The target was an HPr domain-containing protein from Bacillaceae, with the sequence MEKMVVFQIPSVGLSLQRIIEFVQLNTLFQSEIYLIKNKQRFNAKSITSIVSVVFTSKKEEEFIISVKGQNAEKDINKIIDFFGNNKLRIQ

The starting design was a three-helix minibinder of 89 residues: NSEEEEEEEFIRQLINYLKDPENRKRFKREAKSELSRNKRILEALEEESEEGGESDEARLMKRQLRSRIRALKRLLRIVKRAEAEEESQ

Backbone model:
């Protein structure tokens, strides 16, 4: 099962601490978690991968968070809660 | 401009994170691995283009790979800065 949500980089930016917290959350899931930008997938359980994507992204730029696994709906809801609803659009 | 200031602050935070030797070793290993992977993909796409015609999709993918390769190289320079700053303390 795969669930997806659009994530928009906040207008205030995304700090390294927020990136670390996001990756730490994702490592608790058995689901596969990816950031998707321009048809490229980046492992969202890797600080290096997420930093490399965010570092080259502008504020308010959008990418997809993809959650794949048996618990994908539960896990994506926790990711939505982490970022807050005003930063995400469900597709 | 404010985007440059925010990038500099992010780099400062990253340097501080990388002063921890375990964080630095893991990050460096992963960045080098991703850099090599992206270079290999780009080389394969460049060989396909030499055989004839390039699609718009291939052109876009090569642009994105080059941008990612530049970003990974810059991140590895930041790793070296963090290592140097730790040694000076």
């Amino acid at each position: 099962m795969e669930k997806m949500v659009v994530f928009q980089i906040p207008s205030v930016g995304l700090s390294l601490q927020r990136i670390i917290e996001f990756v730490q959350l994702n490592t608790l899931f058995q689901s596969e978690i990816y950031l998707i930008k321009n048809k490229q997938r980046f492992n969202a359980k890797s600080i290096t991968s997420i930093v490399s994507v965010v570092f080259t992204s502008k504020k308010e730029e959008e990418f997809i968070i993809s959650v794949k696994g048996q618990n994908a709906e539960k896990d994506i809801n926790k990711i939505i809660d982490f970022f807050g609803n005003n930063k995400l659009r469900i597709q | 401009n404010s985007e440059e200031e925010e990038e500099e602050e992010f780099i400062r935070q990253l340097i501080n994170y990388l002063k921890d030797p375990e964080n630095r070793k893991r990050f460096k290993r992963e960045a080098k691995s991703e850099l090599s992977r992206n270079k290999r993909i780009l080389e394969a796409l460049e060989e396909e283009s030499e055989e004839g015609g390039e699609s718009d999709e291939a052109r876009l993918m090569k642009r994105q790979l080059r941008s990612r390769i530049r970003a990974l190289k810059r991140l590895l320079r930041i790793v070296k800065r963090a290592e140097a700053e730790e040694e000076s303390q």

The site centred on a hydrophobic, helical patch of the target comprising L16, I19, I20, I47, V51, V54 and F55. Target S46, T48, S49 and S52 offered hydroxyl groups alongside it, and N38 through F42 and K59 lay at its margins. All structures here were computed, and every effect on binding is likewise a prediction, with no experiment behind it.

## Variant 1: F27L and R74H

Binder F27, in helix 2, rested on target T48 and V51, while R74, in helix 3, lay against target F55. Under F27L and R74H, predicted binding was far worse, and the starting design remained the running best. No reliable pose emerged. Leucine may have been too small to replace the ring, but this pair could not separate the two substitutions.

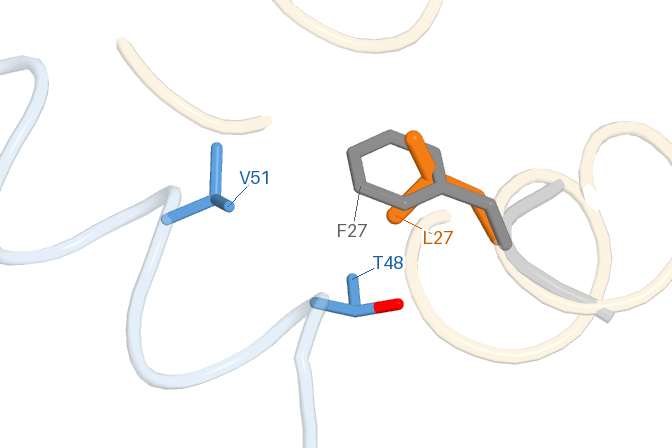
Binder F27L near target T48 and V51, with the variant laid onto the earlier pose, the old side chain gray, the new one orange and target residues blue. Each close-up shows one of several predicted models, with close polar atoms joined by dashes; the text goes by what most predictions agree on, which may be fewer bonds.

## Variant 2: E34N and L75Q

Binder E34, in helix 2, only grazed target S49, and L75, in helix 3, sat against target V51, S52 and F55. One would have expected the E34N and L75Q variant to bind far more tightly, and it became the running best.

N34 hydrogen-bonded to target T48. Q75 kept contact with V51 and F55 while hydrogen-bonding to S52 and the T48 backbone. Elsewhere, binder R68 exchanged its bond to target S52 for one to the R41 backbone. The amides probably suited this hydroxyl-rich stretch by satisfying polar groups that binding buries, though neither was tested alone.

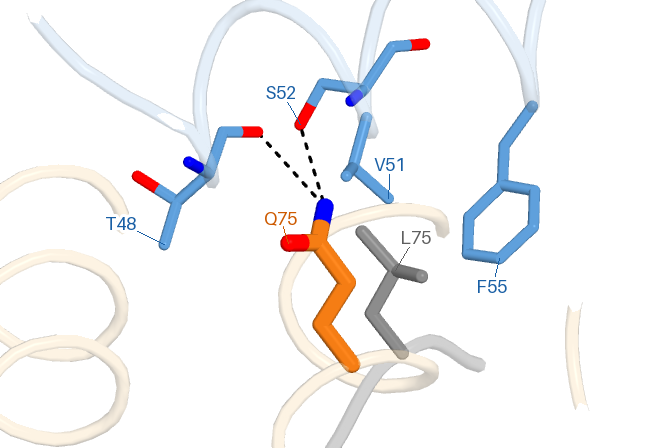
Binder L75Q beside target T48, V51, S52 and F55.

## Variant 3: F10L and D56P

Binder F10, in helix 1, spread across target S15, L16, I19, V51, V54 and F55; D56, in helix 3, had no persistent partner. Carrying F10L and D56P, the binder was predicted to be no different in strength, and neither was kept. Leucine reached only L16 and V54, and proline stayed off the target. New contacts elsewhere, including binder E7 against target F55, may have compensated for the smaller side chain.

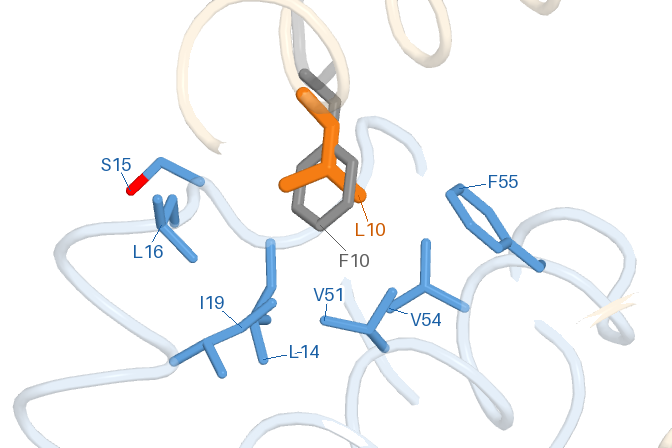
Binder F10L among target L14, S15, L16, I19, V51, V54 and F55.

## Variant 4: L14F and E30V

Binder L14, in helix 1, touched target L16, and E30, in helix 2, hydrogen-bonded to target S46 and leaned on T48. With L14F and E30V, modelled binding was much worse, so both were dropped. The complex could not be placed with confidence. The ring might have crowded the hydrophobic patch, and valine could not supply the hydrogen bond; either could have been responsible.

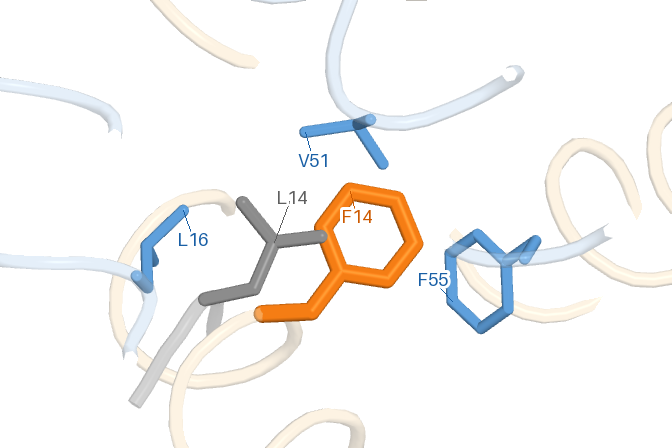
Binder L14F near target L16, V51 and F55.

## Variant 5: K28R and R74K

Binder K28, in helix 2, made no lasting target contact, whereas R74 lay on target F55. The K28R and R74K variant was expected to bind about as tightly as the running best, which stayed in place. R28 found no partner and K74 still covered F55, suggesting that this contact did not require arginine's guanidinium group.

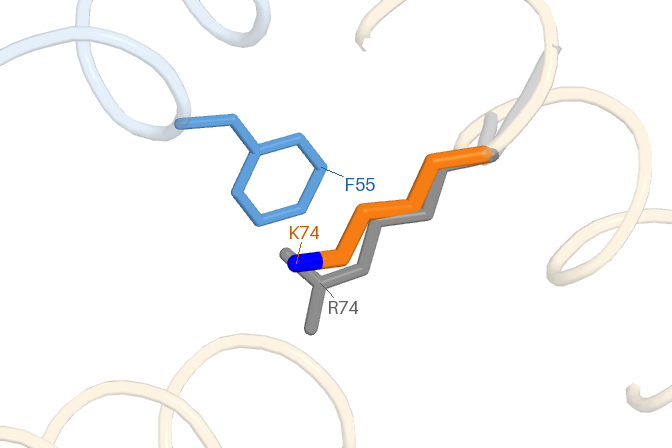
Binder R74K against target F55.

## Variant 6: F27Y and R74Q

Binder F27 now rested on target I47 and T48, with R74 still on target F55. With F27Y and R74Q, the design was probably neither a stronger nor a weaker binder, and it was set aside. Both new residues preserved those contacts. Position 27 apparently had room for a hydroxyl on its ring, and position 74 did not seem to need a charge.

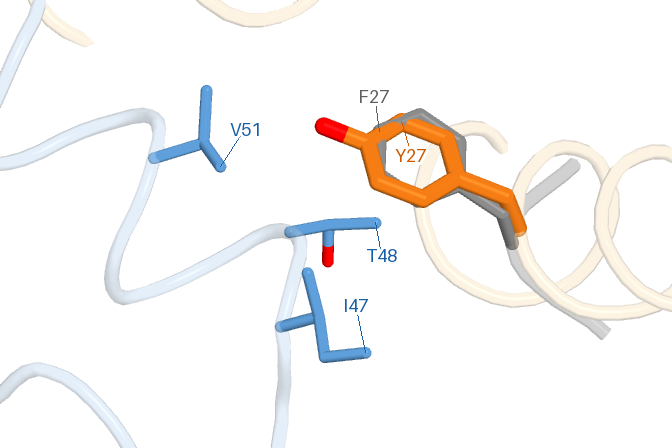
Binder F27Y beside target I47, T48 and V51.

## Variant 7: I11L and Q13E

In helix 1, binder I11 touched target F55, and Q13 lay against target L16 and hydrogen-bonded to its backbone. Under I11L and Q13E, computed binding was essentially unaffected, and neither went forward. The contacts survived, plausibly because leucine is similarly hydrophobic and glutamate, like glutamine, can accept a hydrogen bond from a backbone NH.

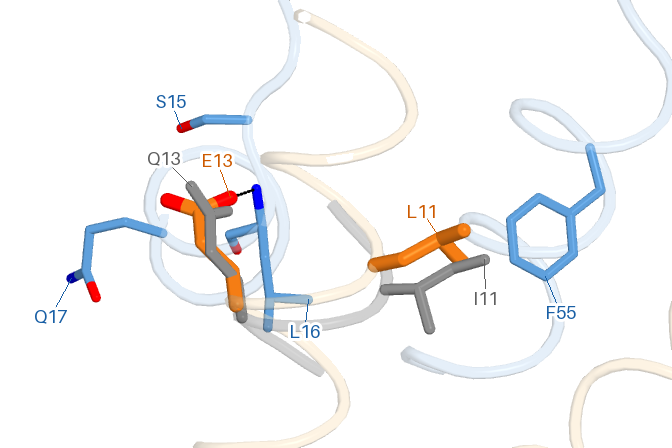
Binder Q13E and I11L with target S15, L16, Q17 and F55.

## Variant 8: L14I and Q64F

Binder L14 contacted target L16, while Q64, in helix 3, lay along target Q40 and hydrogen-bonded to it. One would have expected the L14I and Q64F variant to bind more tightly, and it took over as the running best.

I14 stayed on L16, and F64 gave up the hydrogen bond but covered both N38 and Q40. Binder Q75 also settled against target T48, while I11 lost touch with target F55. A flat ring can lie well against amide side chains, which may explain the gain, although isoleucine could have contributed too.

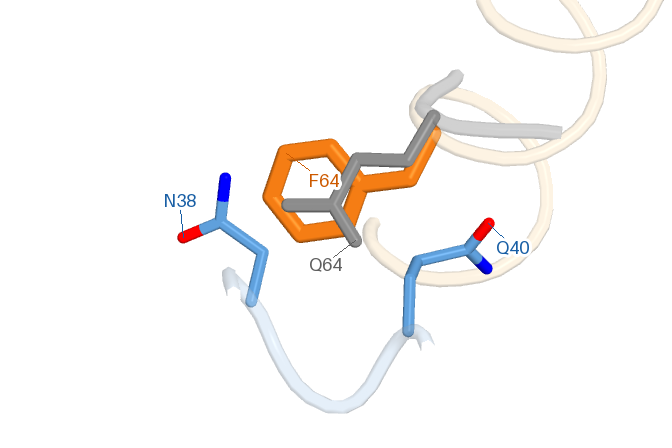
Binder Q64F against target N38 and Q40.

## Variant 9: E7N and Q13E

Binder E7, in helix 1, merely brushed target F55, and Q13 held the backbone of target L16. Carrying E7N and Q13E, the binder probably matched the running best, and it was not adopted. E13 again kept the backbone bond. N7 made no consistent contact, but there had been little to lose there.

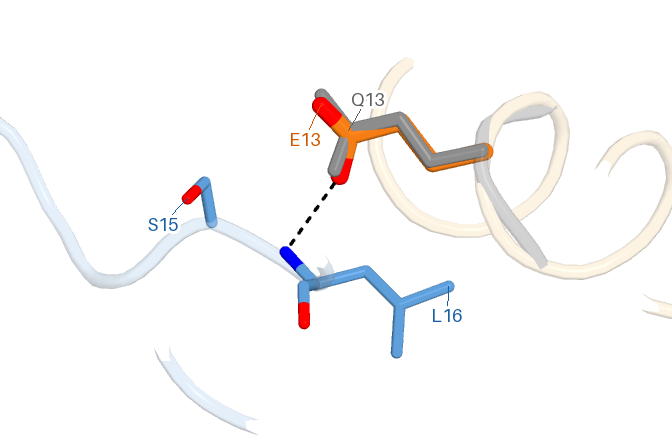
Binder Q13E beside target S15 and L16.

## Variant 10: E6Y and Q75N

Binder E6, in helix 1, formed a salt bridge with target K59. Q75 bonded to target S52 and the T48 backbone while contacting T48, V51 and F55. Under E6Y and Q75N, predicted binding was far worse, and both were discarded.

Y6 replaced the salt bridge with packing against target G13 and K59 and a bond to the target's L14 backbone. N75 retained only the T48 backbone bond. Asparagine, one methylene shorter than glutamine, probably could not span the site, though tyrosine may have shared the blame.

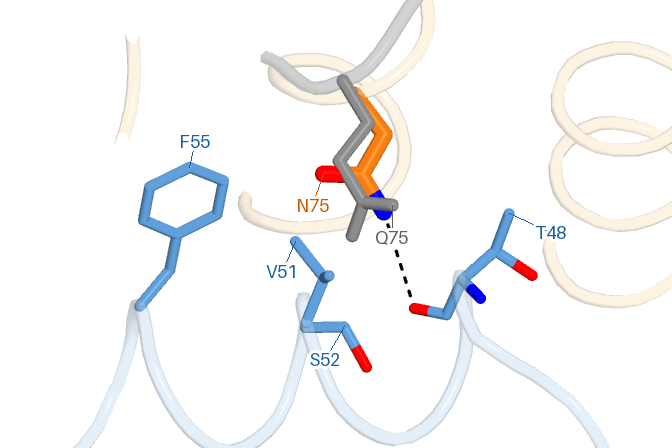
Binder Q75N with target T48, V51, S52 and F55.

## Variant 11: F27L and R74M

Binder F27 sat on target I47 and T48, and R74 on target F55. The F27L and R74M variant was expected to bind far more weakly, leaving the running best unchanged. It yielded no trustworthy pose. Since position 74 had accepted lysine and glutamine, suspicion fell on the recurring F27L.

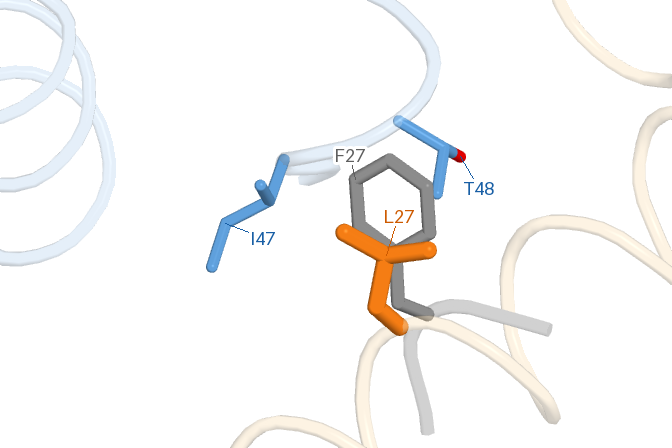
Binder F27L near target I47 and T48.

## Variant 12: F27L and F64N

Binder F27 covered target I47 and T48, and F64 covered target N38 and Q40. With both rings replaced, by F27L and F64N, the design was probably a much weaker binder and was not retained. L27 scarcely reached its partners, and N64 touched only Q40. This supported the idea that position 27 needed an aromatic ring's reach, though the loss at 64 could also have mattered.

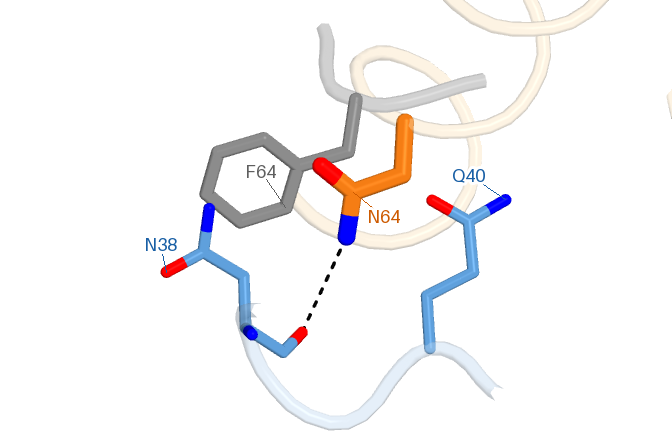
Binder F64N beside target N38 and Q40.

## Variant 13: E6I and E7D

Binder E6 paired with target K59, and E7 skimmed target F55. Under E6I and E7D, modelled binding hardly changed, and the running best stood. I6 lay against K59, while D7 had no stable contact. The salt bridge thus appeared dispensable, which pointed further toward Q75N as the problem in variant 10.

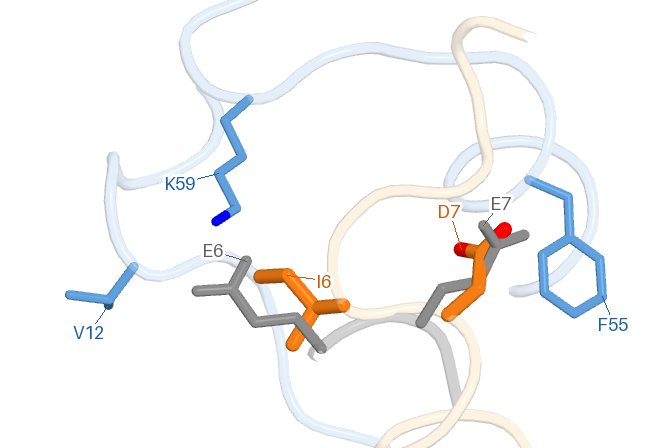
Binder E6I and E7D near target V12, F55 and K59.

## Variant 14: Q13E and E30D

Binder Q13 hydrogen-bonded to the backbone of target L16, and E30 to target S46. One would have expected the Q13E and E30D variant to bind about as tightly as the running best, and it was not carried forward. E13 behaved as before. D30 kept S46 and added bonds to target T48 and the backbone of I47 and T48. The contacts did not explain why this richer network brought no gain.

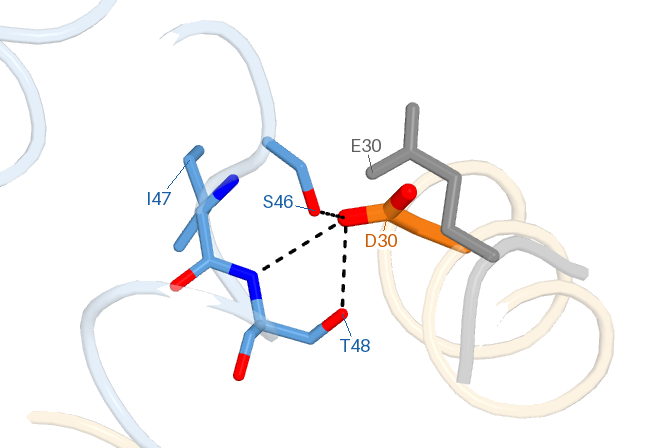
Binder E30D with target S46, I47 and T48.

## Variant 15: I14Y and M61D

Binder I14 touched target L16, and M61, in helix 3, lay just within reach of target K39 and Q40. Carrying I14Y and M61D, the binder was predicted to be far weaker, and both were dropped. No dependable pose was found. Together with L14F, this suggested that a ring was too bulky at position 14, although neither aromatic substitution was tried alone.

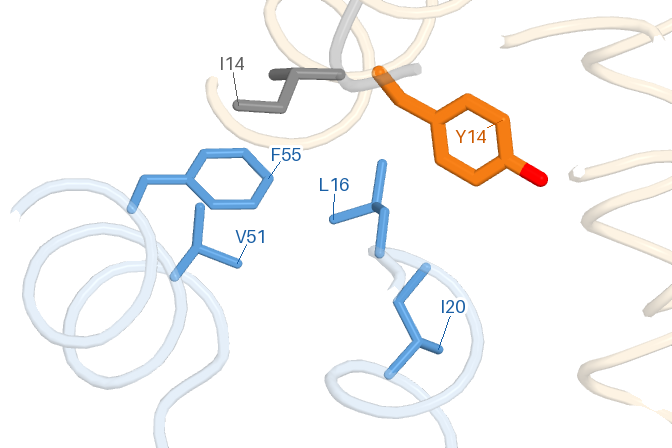
Binder I14Y near target L16, I20, V51 and F55.

## Variant 16: G52E and E54D

Binder G52, in helix 2, and E54, in the following loop, had no persistent target contacts. Under G52E and E54D, computed binding was unaffected, and neither was kept. The new residues also stayed clear of the target, which presumably explained the indifference.

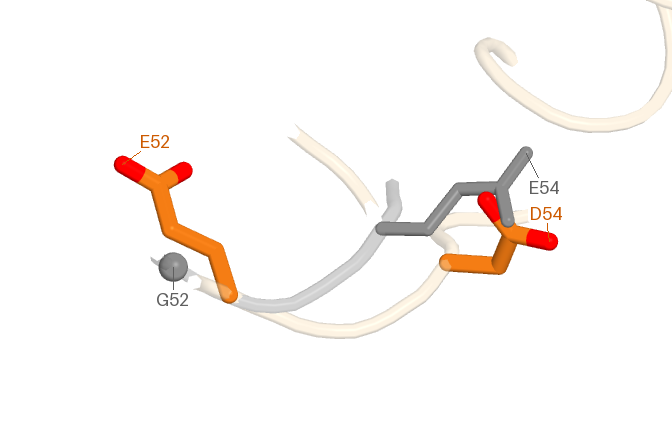
Binder G52E and E54D, with no target residue close enough to be drawn.

## The final design

The best design overall was variant 8, carrying L14I, E34N, Q64F and L75Q. It had a confidently modelled interface and was predicted to bind far better than the start.

Its sequence was NSEEEEEEEFIRQIINYLKDPENRKRFKREAKSNLSRNKRILEALEEESEEGGESDEARLMKRFLRSRIRALKRQLRIVKRAEAEEESQ

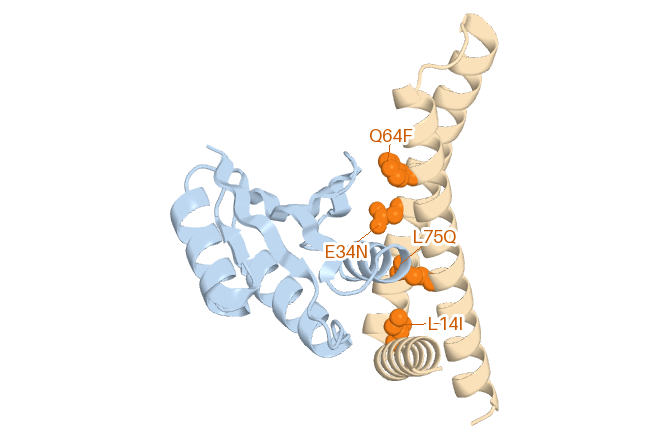
The final complex, with the target pale blue, the binder pale orange and side chains that differ from the start as orange spheres.

The predictions favored hydrophobic cover for the target's patch around L16 and F55, supplied by binder F10, Y17, I78 and an aliphatic residue at 14. They favored phenylalanine or tyrosine at binder 27 against target I47 and T48, and phenylalanine at 64 over target N38 and Q40. The target's hydroxyl-rich stretch was best met by polar side chains: glutamine at 75 reaching S52 and the T48 backbone, asparagine at 34 bonding to T48 and S49, and either acidic residue at 30 for S46.

Binder positions 6, 7, 11 and 13 tolerated some variation, as did 74 with lysine or glutamine and 10 with leucine. Because substitutions always came in pairs, the warnings remain inferences. The predictions argued most consistently against leucine at 27 and rings at 14, and more tentatively against asparagine at 75 or 64 and valine at 30.